Interviewer: The target is a YD repeat-containing protein from Kitasatospora, possibly just one domain of it.

Target sequence: MKSADTEFTGGPLDGRVLPVLLGMTHSVPKVYRVPVPAHGDTPATTLVYRRAKEYGPKGRYRWRYEYDPEG

Starting nanobody, numbered sequentially along the chain: QVQLVESGGGSVQAGGSLRLSCAASGNISSNFVMGWFRQGPGKEREGVASIFSSSGKTYYTDSVKGRFTISQDNAKNTIYLQMNSLKPEDTAMYFCAGANHDYDDDGEEVATMYWGRGTQVTVSS

Predicted starting complex, target first:
């Protein structure tokens, strides 16, 4: 599966580890947008997450997504 | 926007087969990637299989290799998942996913992810 399990921080996906479907670069995209359709009284919106490095104890890093409430 | 519509789910006995379909419509980019994900009871959503529309290259998670086959019909913007030798562990809601991969002015990749509503697959022993 060409996807990367990636942690999401902040916003509606906070604390989730979700598979990110990779493109031809096979790299975690810089920006990840999630359209959310309208539901109940809530209008349709698009969540925007931006890629950030998360360093481990040995100095290696992995990508995670951090919520951008302004888009 | 892109819409994804799954079909083909159902109930089957272990050892049986099912074929899922996912049709994509709307603003499909040339770098569109489609795949199947699933979520079993009490589990997180996991990737199953993906296919690159342009190359036809396919990828699978280890637990389904040799049993599941992803394929596409580019004329219809549709992917399929042929599921053979089904096991009770394959019981899950199966979701179609798609991603438009675009690039910003600096050449950096931006993805927009779309999800279908899911189709239930239930495998009884």

Designer: Every structure and binding outcome here comes from a model, and none is a measurement.

Interviewer: How does V33S, in the binder's CDR1, fare?

Designer: It is predicted to destabilize the complex. The valine rests against the target's L21, whereas serine only grazes L21 and L22. The binder's F37, S50 and Y60 also lose their hold on the target's M1. A small polar side chain probably covers the leucine less well, so the starting design remains the parent.

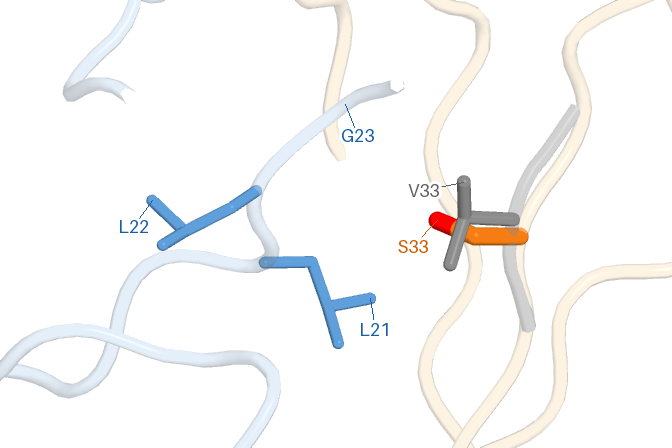
V33S is shown near the target's L21, L22 and G23, with the old side chain gray, the new one orange and target residues blue. Only one of the repeated predictions is pictured each time, with dashes for its possible hydrogen bonds; only those that persist from model to model count as bonds in the text.

Interviewer: What about G35V/S50L/Y59F/Y103L?

Designer: That mutant is far less likely to bind, by the model, and is dropped. In the parent, G35 and Y103 just brush the target's L21 and T25 respectively, while S50 packs against its M1 and Y59 against M1 and K2. The mutant has no reliable predicted pose, so I can't trace new contacts or blame any one substitution.

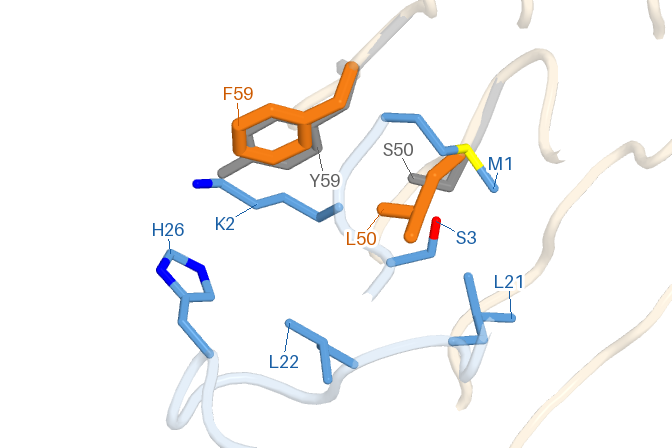
S50L and Y59F are overlaid on the earlier design's pose, near the target's M1, K2, S3 and L21.

Interviewer: What does M113Q do in CDR3?

Designer: It is expected to make a stronger binder. Methionine packs against the target's L21 and Y32 and pairs with R33 through the backbone. Glutamine keeps all that, reaches V20 and adds hydrogen bonds to the backbone of P19 and L21. Its amide likely satisfies polar groups that methionine cannot. The binder's W115 also meets the target's P19, although V33 loses its packing on L21 and H101 its bond to G23. This mutant becomes the parent.

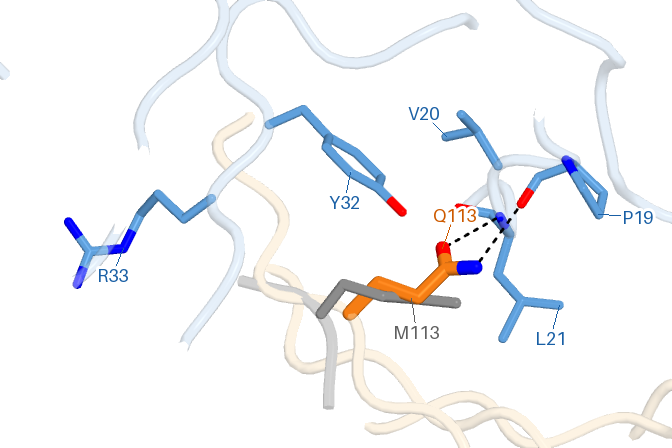
M113Q is shown with the target's P19, V20, L21, Y32 and R33.

Interviewer: And its neighbor, with Y114L?

Designer: This scores far below the parent. The tyrosine lies against the target's P35, and with leucine the model cannot place the binder with any certainty. Aromatic rings often stack well on proline, which may be what leucine lacks. Tyrosine stays.

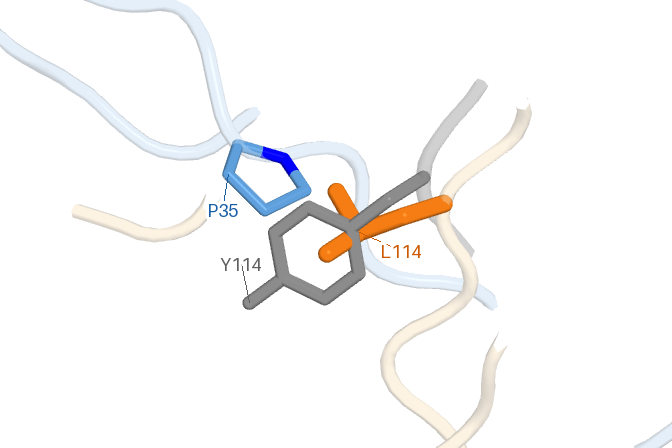
Y114L is shown beside the target's P35.

Interviewer: How does H101F, also in CDR3, compare?

Designer: It scores level with the parent and isn't kept. Both rings pack against the target's L22 and G23, but phenylalanine gives up the histidine's hydrogen bond to the L21 backbone. Meanwhile the binder's E109 gains bonds to the backbone of the target's M24 and T25, so the changes may cancel.

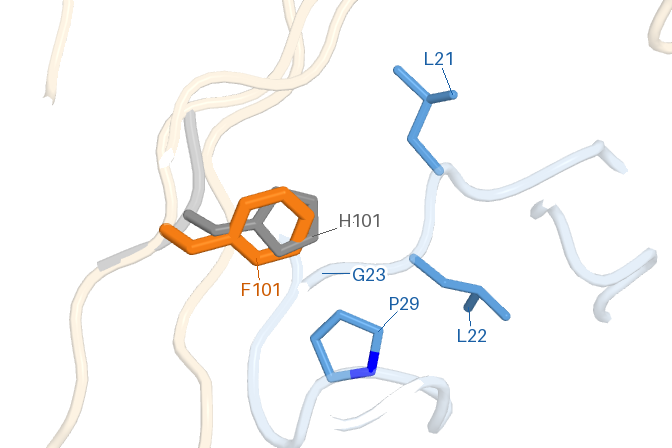
H101F is shown with the target's L21, L22, G23 and P29.

Interviewer: What happens with V110I?

Designer: The mutant is about as likely to bind as the parent, by the model. Valine and isoleucine are both beta-branched and suit an extended strand, and both lie against the target's V31 and R33. The extra carbon finds no new partner, and the parent is unchanged.

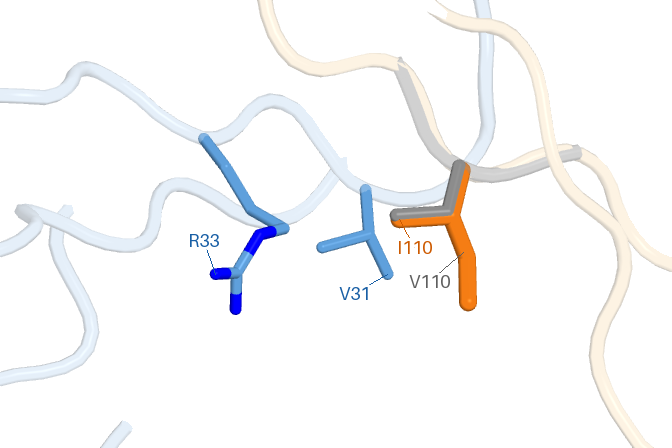
V110I is shown against the target's V31 and R33.

Interviewer: And A111S, one step along?

Designer: A weaker binder is expected. Like alanine, serine packs against the target's P29 and makes backbone hydrogen bonds with V31 and R33. Elsewhere, the binder's Y59 slips off the target's M1, and Q113 loses its bond to P19. My inference is that a hydroxyl with no partner sits poorly in this nonpolar spot. We keep alanine.

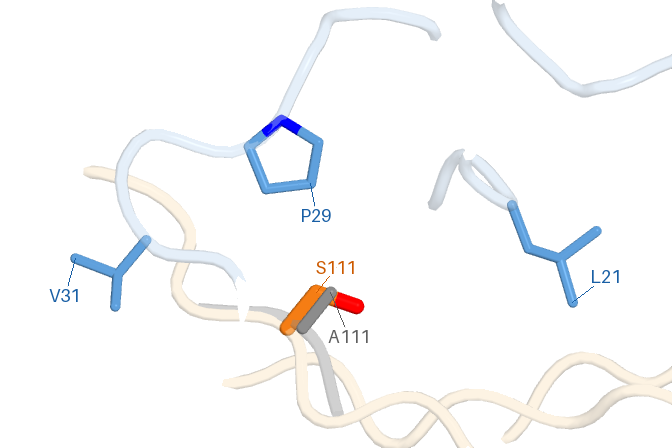
A111S is shown near the target's L21, P29 and V31.

Interviewer: What comes of F52D/G98V/H101F/V110I?

Designer: Together they are predicted to stabilize the complex, and this mutant becomes the parent. In CDR2, F52 packs against the target's K2, G23 and M24, and aspartate trades that for a salt bridge to K2. Position 98 in CDR3 only skims L21 with either residue. F101 again gives up the bond to L21, and I110 packs against V31 but not R33. The binder's Y103 and E109 pick up the target's M24, while T112 loses its hydrogen bond to the target's R33.

H101F and V110I are each neutral alone, so the gain may come from F52D, G98V or the combination.

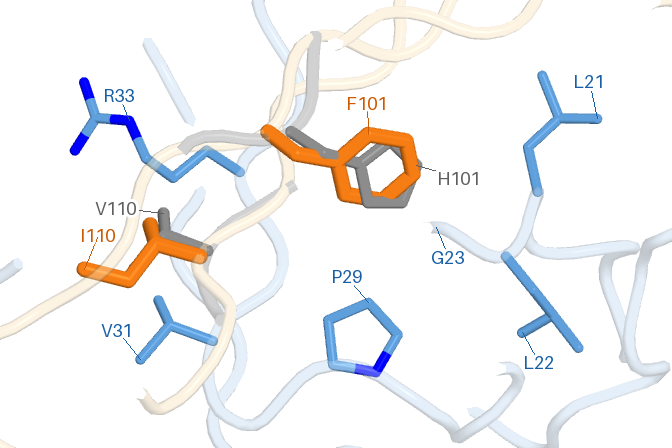
H101F and V110I are shown with the target's L21, L22, G23, P29, V31 and R33.

Interviewer: What does A111V do on that parent?

Designer: It makes the design more likely to bind, by the model. Valine keeps alanine's backbone bonds to the target's V31 and R33 and its packing on P29, and it also reaches Y32. The binder's I110 regains the target's R33, and its R45 is no longer close to the like-charged target R16. Taken with serine's result, this suggests a site that wants a compact hydrophobic side chain. Valine is carried forward.

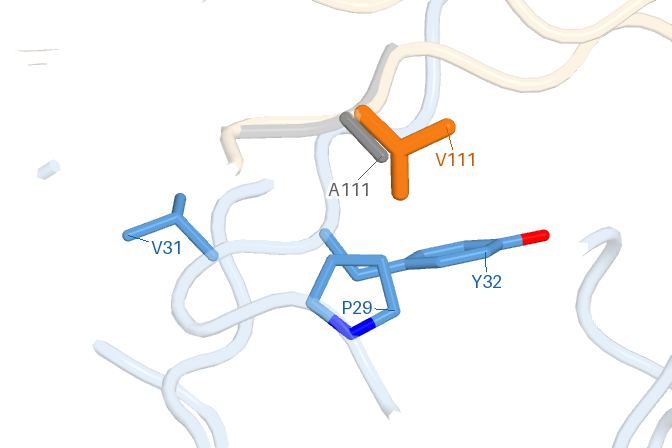
A111V is shown with the target's P29, V31 and Y32.

Interviewer: How about D52Y/V98L/D104Y/T112N?

Designer: That set is predicted to destabilize the complex severely, so it is dropped. D52 is only marginally in touch with the target's K2 in this parent, while tyrosine packs against K2 and G23 and bonds to the L22 backbone. L98 loses valine's faint contact with L21. In CDR3, D104Y replaces a salt bridge to the target's K30 with packing on K30 and V31, and T112N gains a hydrogen bond to R33 but lets go of P35. The binder's F37, R45 and Y103 lose some packing too. The missing salt bridge and proline contact are plausible costs, but this mutant can't separate them.

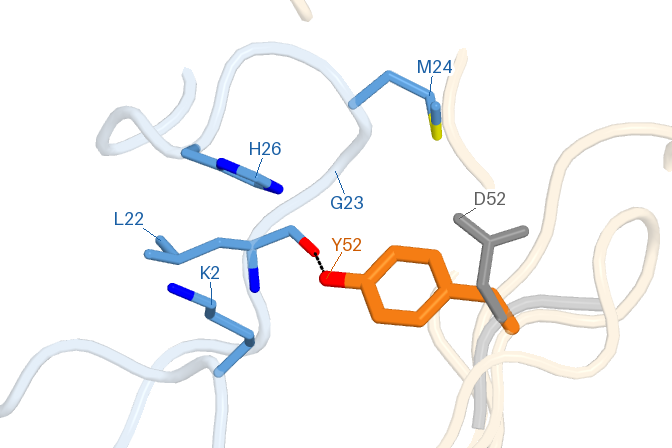
D52Y is shown near the target's K2, L22, G23, M24 and H26.

Interviewer: And V98L by itself?

Designer: No real change in binding is expected, and valine stays. Either side chain only brushes the target's L21. That suggests the previous mutant's drop comes from its other substitutions or from their combination.

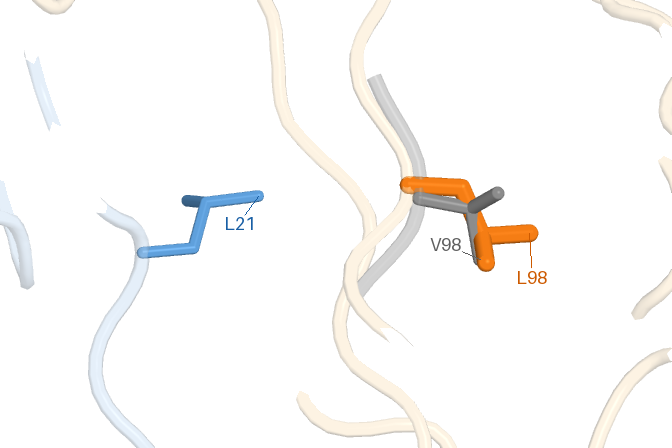
V98L is shown beside the target's L21.

Interviewer: Where does S50F/V111M/T112E/Q113Y land?

Designer: It scores far below the parent and is discarded. The parent's S50 touches the target's M1, V111 packs against P29 and Y32, T112 against R33 and P35, and Q113 bonds to the backbone of P19 and L21. The model finds no dependable arrangement for the mutant. Larger side chains at these close contacts could crowd the interface, but no single one can be held responsible.

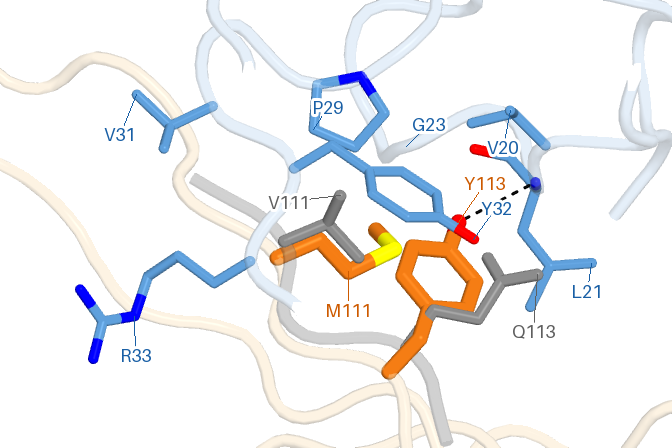
Q113Y and V111M are shown with the target's V20, L21, P29, V31, Y32 and R33.

Interviewer: What is the prediction for E109Y in CDR3?

Designer: A much weaker binder is expected. The glutamate hydrogen bonds to the backbone of the target's M24 and T25, as well as to the T25 side chain. Tyrosine keeps the side-chain bond and the backbone pairing with K30 and V31, and packs against S27 and P29, but loses the bonds to the M24 and T25 backbone. The binder's F37 and R45 also shed packing. A carboxylate probably anchors this target loop in a way the ring cannot, so glutamate stays.

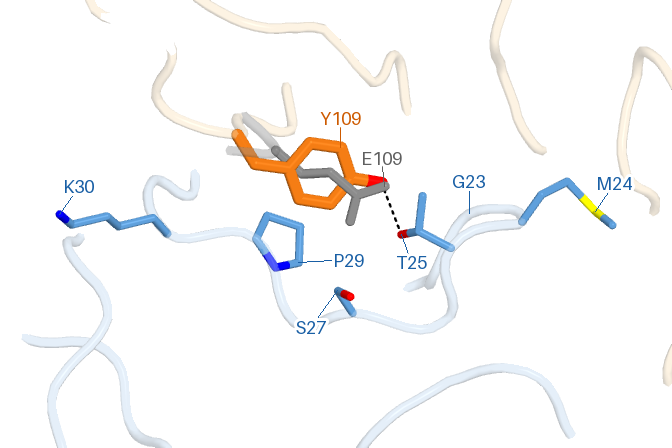
E109Y is shown with the target's M24, T25, S27, P29 and K30.

Interviewer: And S50T, in CDR2?

Designer: It is predicted to leave the stability of the complex about the same. Threonine keeps serine's contact with the target's M1 and adds L21, but the binder's F37 and Y60 lose their contacts with M1. It looks like an even trade, and the parent keeps serine.

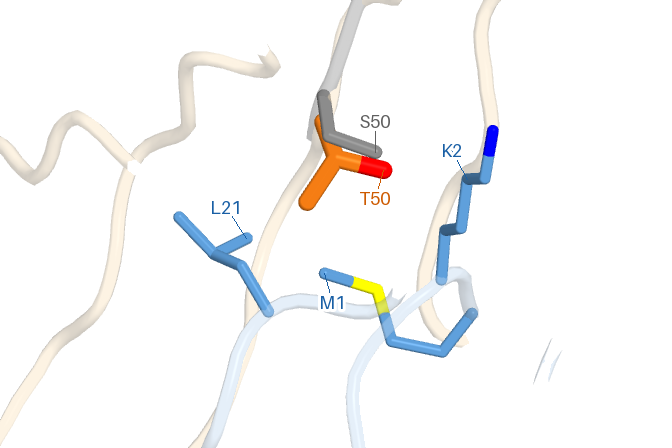
S50T is shown with the target's M1, K2 and L21.

Interviewer: What about Y59K, in the same region?

Designer: By the model, that mutant is much less likely to bind. Tyrosine packs against the target's M1 and K2. Lysine touches only K2, and the binder's Y60 loses its backbone bond to M1. Removing the ring and putting a positive charge beside a target lysine may both hurt. Tyrosine is retained.

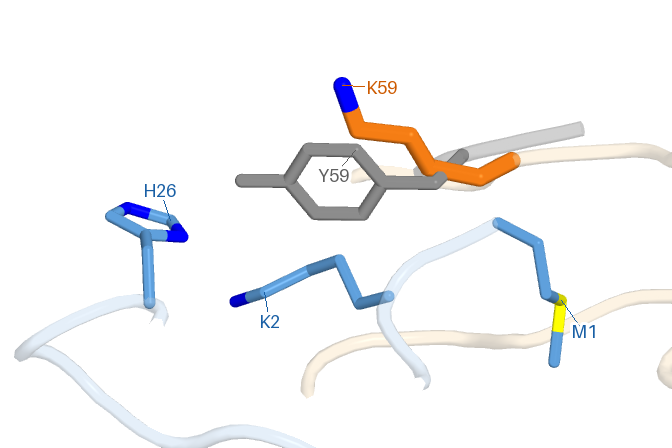
Y59K is shown near the target's M1, K2 and H26.

Interviewer: How does E109H fare?

Designer: It is predicted to destabilize the complex sharply, and it isn't kept. Histidine still packs against the target's T25 and P29 and pairs with the K30 backbone, but the bonds to M24, T25 and V31 are gone. The binder's Y60 and Y103 lose contacts as well. Both rings tried here miss the M24 and T25 backbone, which supports the idea that glutamate anchors that loop.

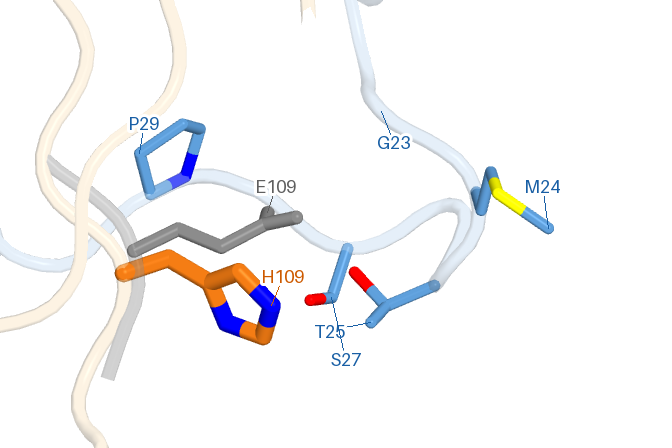
E109H is shown with the target's G23, M24, T25, S27 and P29.

Interviewer: What does V33R do in the binder's CDR1?

Designer: It scores below the parent, so valine remains. Here the valine makes only glancing contact with the target's L21 and L22. Arginine reaches M1 instead, while the binder's F37 loses M1 and S3, and S50 loses M1. Serine also disturbs the contacts around M1, so a modest nonpolar residue here may help the neighbors sit properly.

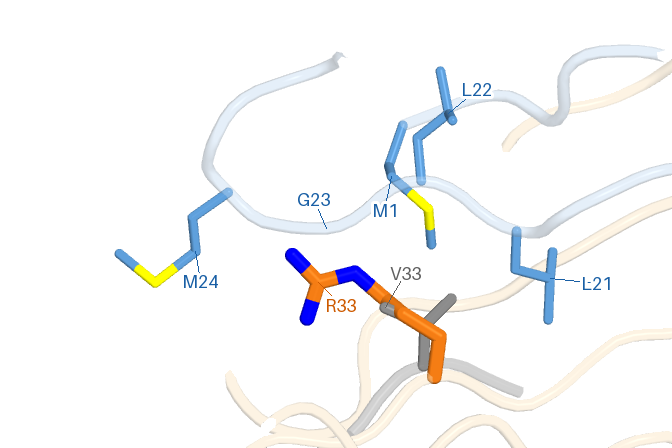
V33R is shown near the target's M1, L21, L22, G23 and M24.

Interviewer: And Y114M?

Designer: It is expected to be a weaker binder, and tyrosine stays. Methionine still packs against the target's P35, and the binder's R45 comes close to the like-charged target R16. Those contacts don't fully explain the drop. Since leucine also falls short, I infer that the flat ring matters more than hydrophobicity alone.

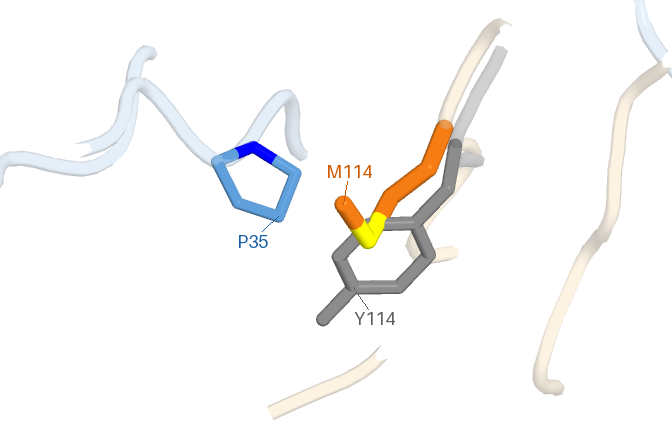
Y114M is shown against the target's P35.

Interviewer: What about A97V, at the base of CDR3?

Designer: It scores much the same as the parent and isn't adopted. Alanine hardly reaches the target's L21, while valine packs against it. The binder's V33 regains L21, and Q113 adds packing on V20 and a hydrogen bond to Y32. However, F37 loses the target's S3, and Y59 and Y60 lose M1, which may offset those gains.

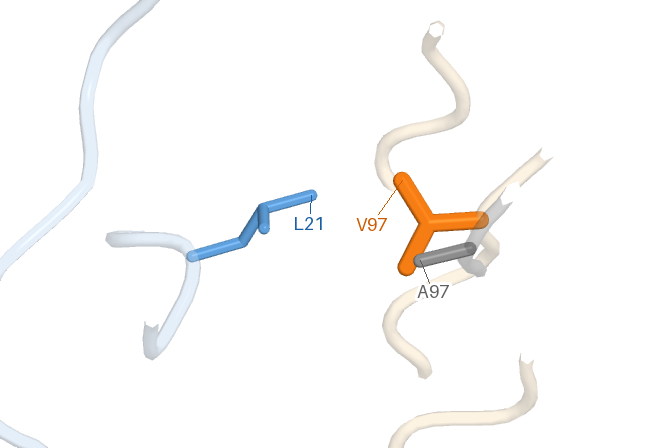
A97V is shown beside the target's L21.

Interviewer: Which design comes out best overall?

Designer: The one carrying F52D/G98V/H101F/V110I/A111V/M113Q. It scores far above the starting design, and its interface is predicted with confidence.

Final sequence: QVQLVESGGGSVQAGGSLRLSCAASGNISSNFVMGWFRQGPGKEREGVASIDSSSGKTYYTDSVKGRFTISQDNAKNTIYLQMNSLKPEDTAMYFCAVANFDYDDDGEEIVTQYWGRGTQVTVSS

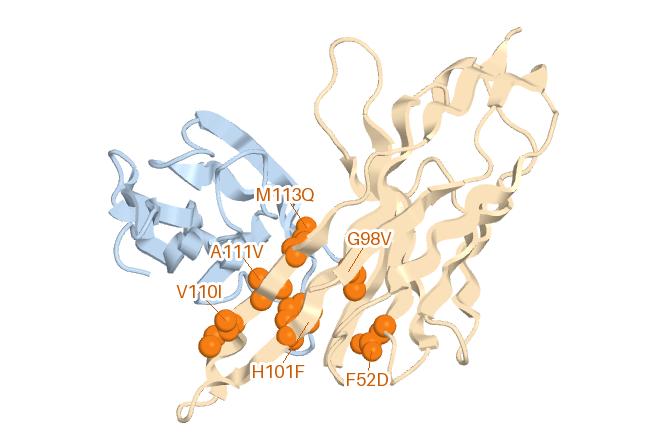
The whole final complex is shown with the target pale blue, the binder pale orange and the side chains that differ from the start as orange spheres.

Interviewer: So what does this target want from a binder?

Designer: The predictions favor a CDR3 that runs alongside the target's K30 to R33, pairing backbone to backbone through binder positions 109 and 111. They favor glutamate at 109 to hold the M24 and T25 loop, valine at 111 against P29 and Y32, glutamine at 113 to bond with the P19 and L21 backbone, and tyrosine at 114 on P35. The binder's acidic D104 and E108 meet the target's K30 and R51, though neither is tested alone.

The target's N-terminus is the other main contact area. There the model favors tyrosine at binder position 59, against M1 and K2, and valine nearby at 33. The binder's F37, S50 and Y60 also hold M1, while framework R45 and W115 cover the target's P19.

There is predicted latitude for serine or threonine at 50, alanine or valine at 97, valine or leucine at 98, histidine or phenylalanine at 101, and valine or isoleucine at 110. The predictions argue against serine or arginine at 33, lysine at 59, rings at 109, serine at 111, aliphatic replacements at 114, and enlarging several closely packed side chains at once.